RimM is a bacterial ribosome maturation factor that helps assemble the small ribosomal subunit, and the version targeted here comes from the Alteromonadaceae. The site is made largely of strands and their connecting loops, where hydrophobic side chains lie among polar and charged ones.

The target sequence is: MSLASDILIIGSIGAPYGVKGWVKVNSFTQNKDSIFDYAPWHISVSQGGNQVLKVDQWRYHAKSLVAKLEGVEDRNAAELIKNAQISIEASQLPELDNDFYWKDLVGMQVITDKGYEMGVVKDMFETGANDVMLVKAKINDAFGQKERLLPFLHDSVVLSVDKDGKTITVDWDPAF

The starting design, a 64-residue minibinder with two helices joined by a highly charged loop, is: QRRRRFKEFYQIFLLNLSRPIDEREDEDEDEDEEDRKKNRRRLKKQAIKLADWLLKEYEKAEKQ

The two are predicted to dock like this:
């Protein structure tokens, strides 16, 4: 595919914050403030305009992220970019192996280290302690399960993730 | 103090897992409503077992 197909959506611009051009930021990265490490951002607004903006400053506000972007100086300017998609080129990710695993994990096959096919990852849940995979089992699952919850714990439960083979190998009891 | 941390972990973990299970809207709409309810109940039972398992694993890690 072309370089255009290698664009990754990593977040969106939220509501204006204050009157000096700050905006809330909705991060889709697993470590939410990692989104600021990928500057400059490609900003896509509803008018079809595409801008590349630097992040001048950012901070947490309670559990939310707020950012001051280059050239966005007042509330009216902030309102114009509300709901804009934040994206980057995939080539910007060499040091971010784990921050995008969730997007890559959905659709992967889950197999035990003994060869039992547990199913396919349908969703990921954040619980505050660890991530949990929702795995949709095959129709004729030998253990009668329709869906499984597996903790995403490296080295103890998740033994390997093969992105090219789209396979996650786990040490987990299929009868759990 | 362990008993307090155990109770807080259990409550927080189950709340944060139970809510997404109840609020799933990406289910296949061709599924029978009764089958969806049975599946949610099964997943909640698994969530309880998972919470118990994780607490034991965390207690093992603290002893090391």

The structures and binding effects described here, however plausible, are computed predictions and not measurements. Each step makes one or more swaps in the parent, the best design so far.

The first step is p.Phe13Thr, in the binder's first helix, where the phenylalanine rests against target Thr127 and Val132. The resulting design is predicted to be a much tighter binder, and it becomes the parent. Thr13 makes no lasting contact, and binder Leu17 leaves target Phe125. However, binder Arg5, Ile12 and Leu50 now reach target Asn26, Ile9 and Leu149, respectively. Removing the bulky ring may let the helices settle more favorably across the site.

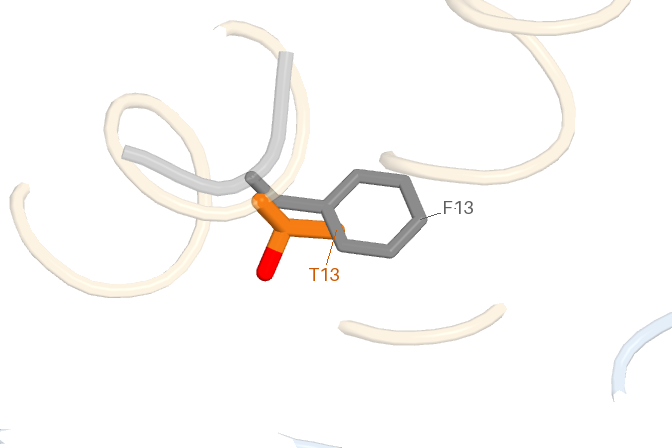
The p.Phe13Thr swap, in a color scheme of gray for the old side chain, orange for the new and blue for target residues, none of which is close enough to appear here. Here and below, any dashes link polar atoms that lie close in one sampled model; a bond that most other predictions lack is treated as absent in the text.

Next comes p.Phe9Arg/p.Leu54Glu. Phe9, in the first helix, lies against target Phe28 and Ala129, while Leu54, in the second, grazes target Asn130, Pro151 and Leu153. Relative to the parent, the variant is expected to bind far worse. Arg9 only brushes Ala129, and Glu54 hydrogen-bonds to Asn130. Placing charges against largely nonpolar surfaces probably costs more than that bond repays, though the blame cannot be divided between the swaps.

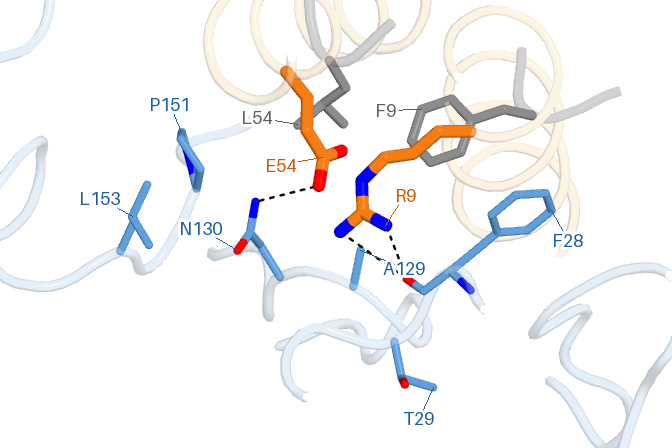
The p.Phe9Arg/p.Leu54Glu swaps, with target residues including Phe28, Ala129, Asn130 and Pro151.

The swap p.Glu57Arg reverses a charge in the second helix, at a residue with no regular partner on the target. Incorporating it sharply reduces predicted affinity, and no reliable bound arrangement emerges. Contacts do not explain this, although the glutamate might help stabilize the binder itself.

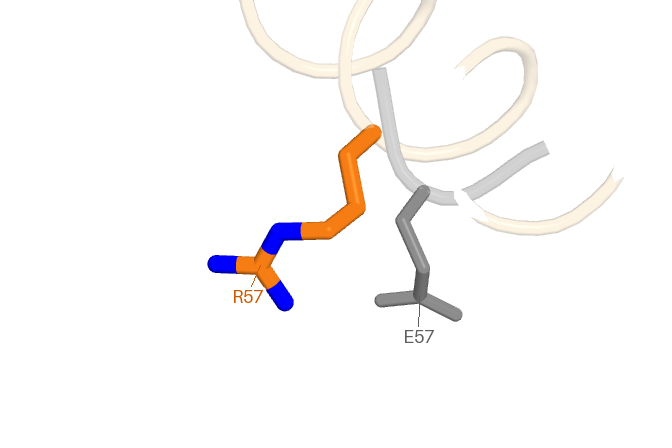
The p.Glu57Arg swap, with no target residue near enough to draw.

In p.Arg19Lys/p.Trp53Ile, the first-helix arginine touches target Ser5, and the second-helix tryptophan sits among target Pro151, Leu153, Trp172 and Phe176. The computed verdict is a large loss of affinity, with the variant's placement left uncertain. Isoleucine is probably too small to cover the hydrophobic patch that the indole ring spans, but Lys19 may also contribute.

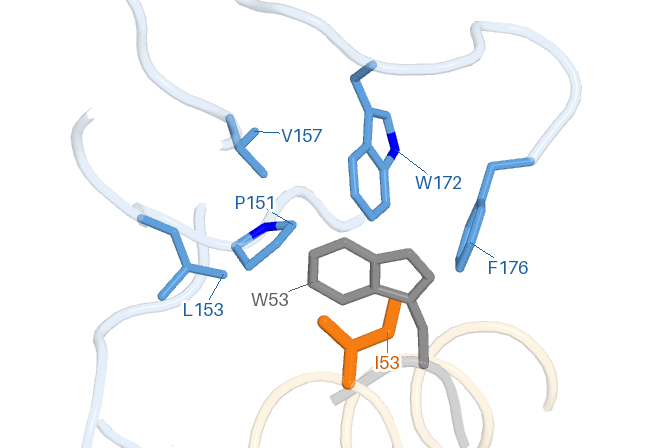
The p.Trp53Ile swap beside target Pro151, Leu153, Val157, Trp172 and Phe176.

The binder's loop is the site of p.Arg24Trp/p.Asp28Arg. Arg24 forms a salt bridge with target Glu147 while lying near the like-charged target Lys122, and Asp28 has no consistent contact. Judged against the parent, the variant's modelled hold is much looser. Trp24 meets target Lys122, Leu134 and Glu147, hydrogen-bonding to the last. Arg28 takes over the salt bridge but comes close to target Lys136 and Lys146, so repulsion may be part of the cost.

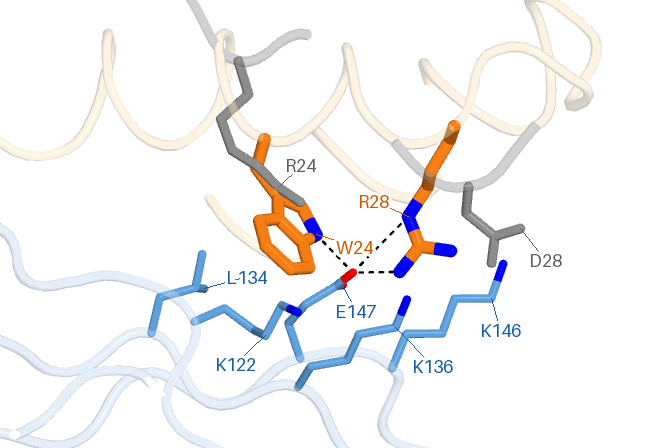
The p.Arg24Trp/p.Asp28Arg swaps with target Lys122, Leu134, Lys136, Lys146 and Glu147.

With p.Asn39Leu, the second helix gives up an amide that leans on target Lys146 and hydrogen-bonds to target Glu147. The result is predicted to be a far looser binder, and it cannot be placed with confidence. Leucine cannot make that hydrogen bond, and in this parent nothing appears to compensate.

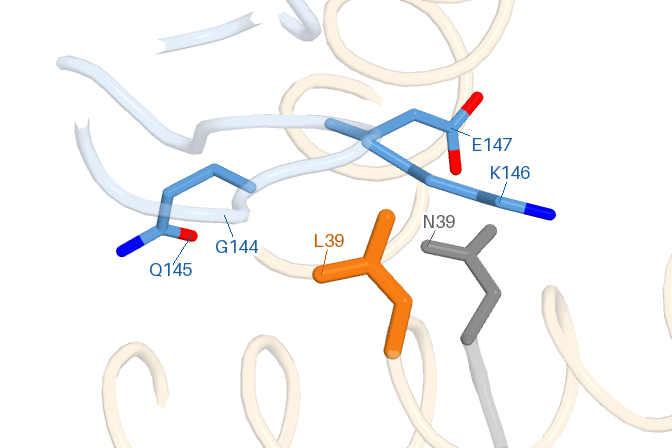
The p.Asn39Leu swap near target Gln145, Lys146 and Glu147.

The pairing p.Arg19Lys/p.Asn39Leu alters both the binder's contact with target Ser5 and its contacts with target Lys146 and Glu147. It too is expected to bind far worse than the parent, again without a dependable bound structure. Lys19 evidently does not rescue Leu39, and its own effect remains unknown.

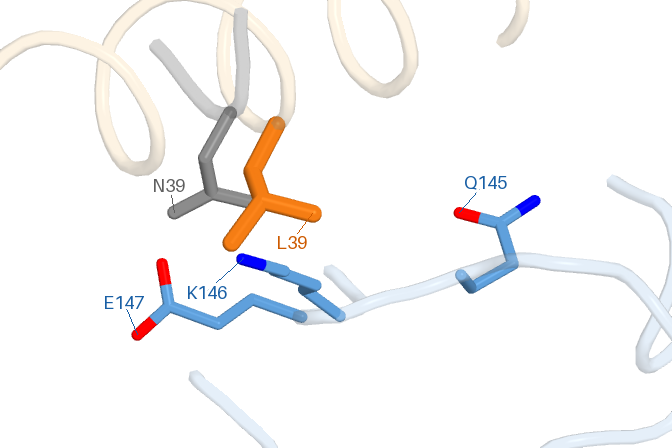
The p.Asn39Leu swap of this pair, with target Gln145, Lys146 and Glu147.

In the first helix, p.Glu8Ser shortens a side chain that hydrogen-bonds to target Ser12. Making this swap greatly lowers computed affinity. Ser8 keeps no stable contact with the target, which suggests that serine, although able to form hydrogen bonds, lacks the reach needed here.

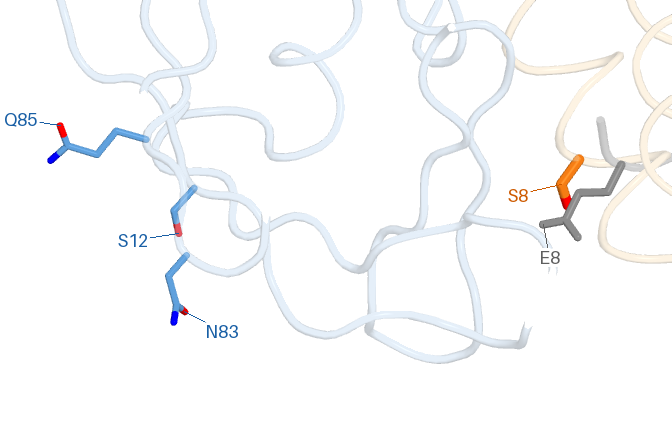
The p.Glu8Ser swap with target Ser12, Asn83 and Gln85.

The step p.Leu15Ile/p.Arg42Phe changes one residue in each helix, neither in sustained contact with the target. The prediction reads as a large loss. Ile15 stays clear of the target and Phe42 meets target Gln145, while binder Arg5, Asn39 and Leu43 lose their packing against target Asn26, Lys146 and Leu149, respectively. Other contacts form, so the interface seems to shift. Either the new ring or isoleucine's weaker preference for helices could be responsible.

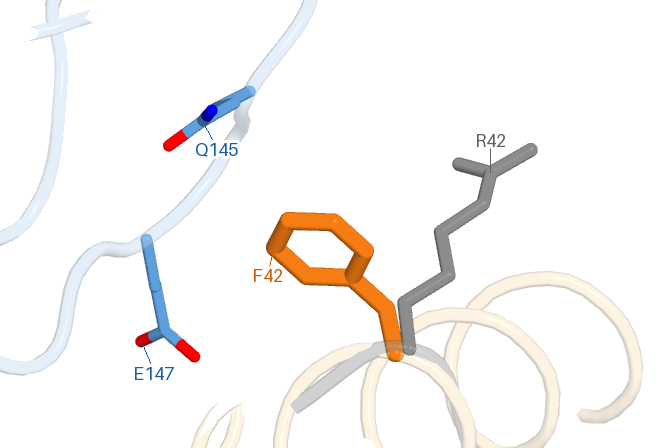
The p.Arg42Phe swap beside target Gln145 and Glu147.

In p.Asn39Leu/p.Arg42Ser, the asparagine that engages target Lys146 and Glu147 is replaced together with an arginine about one helical turn away, which has no steady target contact. The variant's predicted hold is firmer than the parent's, and both swaps are carried forward.

Leu39 lies against target Glu147, and Ser42 stays free of the target. Binder Glu31 loses its salt bridge to target Lys146, and binder Gln46 no longer touches target Arg148, so the contacts alone do not account for the gain. Because Leu39 fares badly with Arg42 present, the small serine may give it room or remove an unfavorable charge. Ser42 is not tested alone, so the credit belongs to the pair.

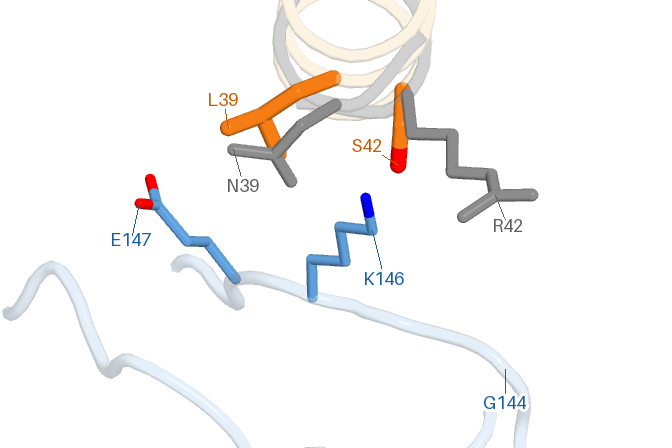
The p.Asn39Leu/p.Arg42Ser swaps with target Gly144, Lys146 and Glu147.

On this new parent, p.Leu54Phe/p.Glu57Arg enlarges a leucine that touches target Asn130 and reverses the charge of a glutamate that has no lasting partner. The model makes it a much looser binder and finds no convincing placement. Arg57 behaved similarly on the earlier parent, which makes it a suspect, though this step cannot separate the swaps.

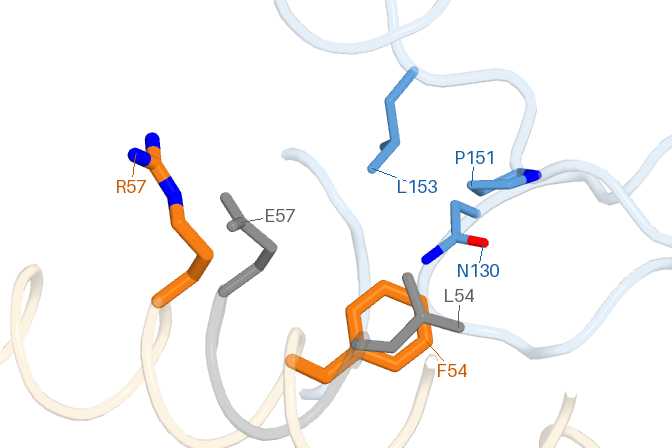
The p.Leu54Phe/p.Glu57Arg swaps with target Asn130, Pro151 and Leu153.

The step p.Arg36Lys/p.Leu54Phe combines the same replacement beside target Asn130 with a conservative swap at a second-helix arginine that does not regularly touch the target. The variant is predicted to bind about as well as the parent, which is retained. Lys36 also stays off the target, while Phe54 contacts target Asn130, Val132 and Pro151. The broader contact brings no net benefit.

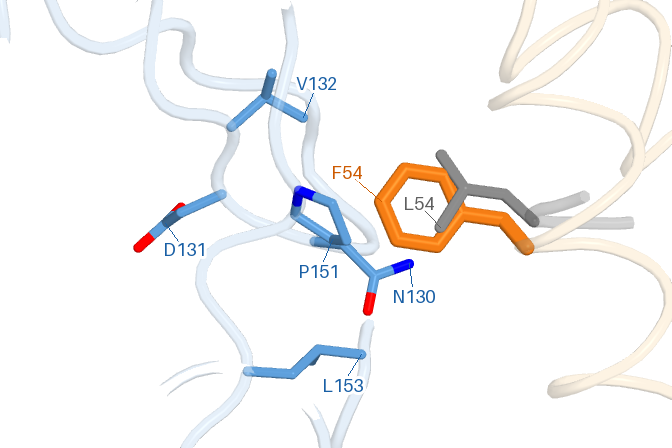
The p.Leu54Phe swap of this pair, with target residues including Asn130, Val132 and Pro151.

Taken alone, p.Leu54Phe tests the position next to target Asn130 with Arg36 left in place. It cuts expected affinity steeply. The ring again reaches target Asn130, Val132 and Pro151, and binder Leu17 regains target Phe125. The comparison suggests that Lys36 offsets a cost of the larger side chain, but the contacts reveal neither the cost nor the compensation.

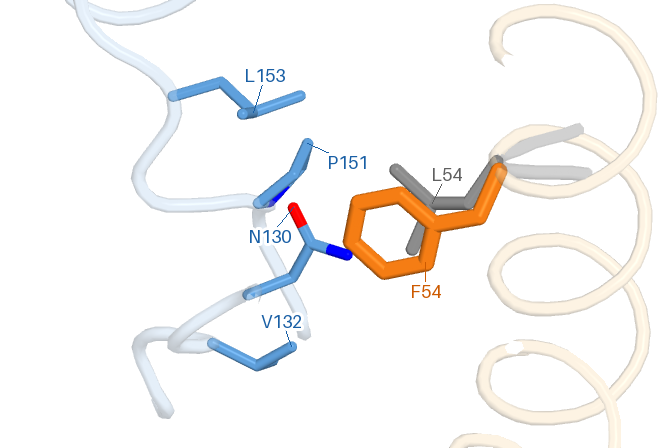
The single p.Leu54Phe swap with target Asn130, Val132, Pro151 and Leu153.

In p.Pro20Ala/p.Leu54Phe, the leucine by target Asn130 changes along with a first-helix proline that rests on target Phe125. The likely result, by computation, is a large drop in affinity. Ala20 keeps the Phe125 contact, Phe54 extends to target Leu153 as well, and binder Arg24 gains target Phe125 and Leu134. Added contacts again fail to signal a better design, and Phe54 alone could account for the loss.

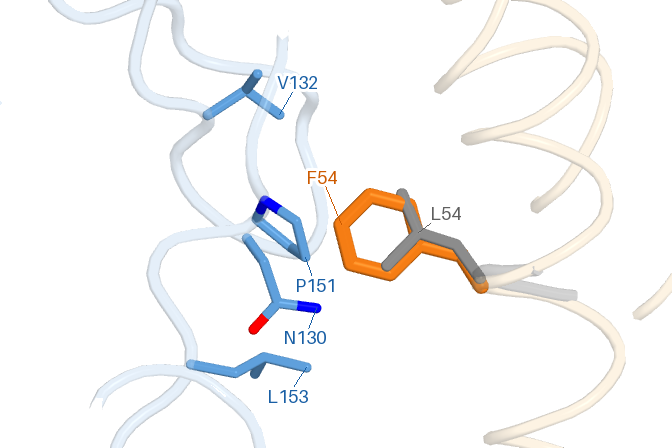
The p.Leu54Phe swap of this pair, beside target Asn130, Val132, Pro151 and Leu153.

By itself, p.Pro20Ala changes only the proline lying on target Phe125. Compared with the parent, its modelled grip is far weaker. Alanine still touches Phe125, and binder Leu15 picks up target Ile9. Proline may fit the aromatic ring more closely, or its constrained backbone may shape the helix as it approaches the loop.

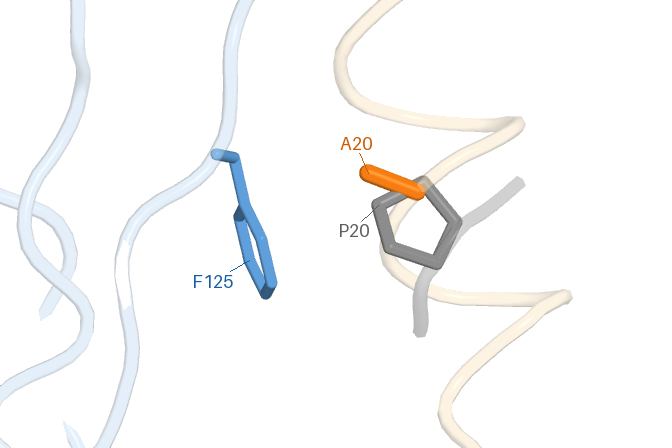
The p.Pro20Ala swap against target Phe125.

The swap p.Glu23Lys reverses a charge late in the first helix, where the glutamate makes no persistent target contact. It yields a predicted binder that is much looser than the parent. Lys23 finds no partner either, so the interface contacts leave the loss unexplained.

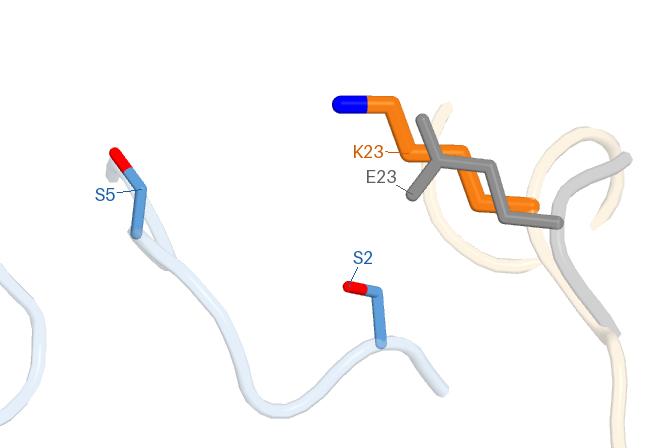
The p.Glu23Lys swap near target Ser2 and Ser5.

The single swap p.Glu57Arg is now made on the parent carrying Leu39 and Ser42, where Glu57 still lacks a stable target contact. The variant is computed to bind far worse, and its position on the target is unresolved. The same result on both parents points to an indirect role for Glu57, perhaps in charge balance or helix stability.

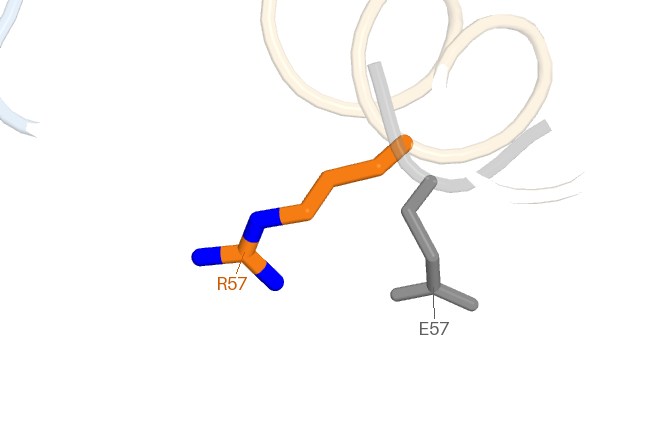
The p.Glu57Arg swap, with no target residue within drawing range.

In the second helix, p.Lys49Phe replaces a lysine that lies against target Phe176. Introducing the ring strongly reduces predicted affinity and leaves no trustworthy bound model. Although pairing aromatic rings can be favorable, a flexible chain with a charged tip may suit this position better than a rigid, bulky group.

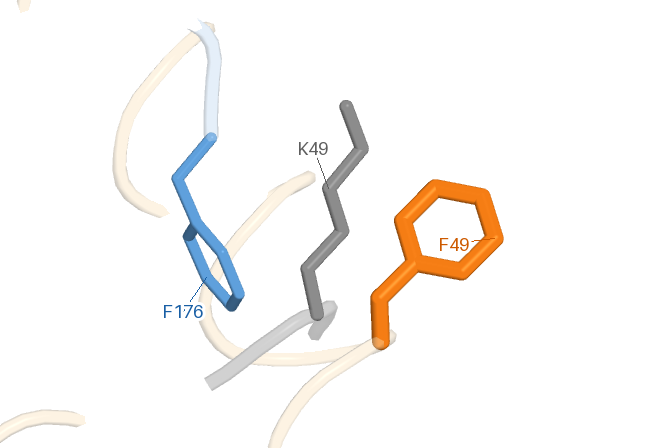
The p.Lys49Phe swap beside target Phe176.

The best design overall is p.Phe13Thr/p.Asn39Leu/p.Arg42Ser, which is predicted to bind far better than the starting design and has a confidently modelled interface.

Its sequence is: QRRRRFKEFYQITLLNLSRPIDEREDEDEDEDEEDRKKLRRSLKKQAIKLADWLLKEYEKAEKQ

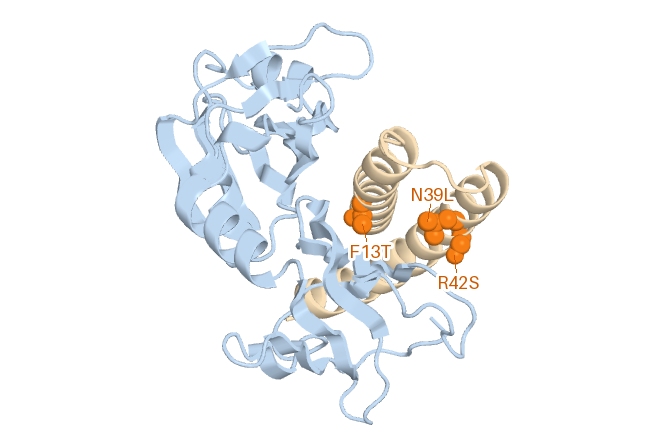
The final complex, with the target in pale blue, the binder in pale orange and the side chains that differ from the start as orange spheres.

The predictions favor a binder whose second helix lays hydrophobic side chains along the target. Binder Trp53 covers target Pro151, Leu153, Val157, Trp172 and Phe176, with Leu50 and Leu43 continuing the strip over target Val132, Leu134 and Leu149. In the first helix, Phe9 lies on target Phe28 and Ala129, and proline is preferred to alanine at position 20, against target Phe125. Polar residues add specific links: binder Glu8 needs its reach to target Ser12, Arg24 pairs with target Glu147, and Asn16 and Gln46 bond to the target's backbone.

Threonine is favored over phenylalanine at binder position 13, and leucine at 39 is favored only in company with serine at 42. The models argue against aromatic rings at 49 and, unless Lys36 accompanies it, at 54, and against positive charges at 23 and 57. They also disfavor combinations that put charges at 9 and 54 or shrink Trp53. Extra contacts are no assurance of tighter predicted binding, and residues that never steadily touch this target can still matter greatly.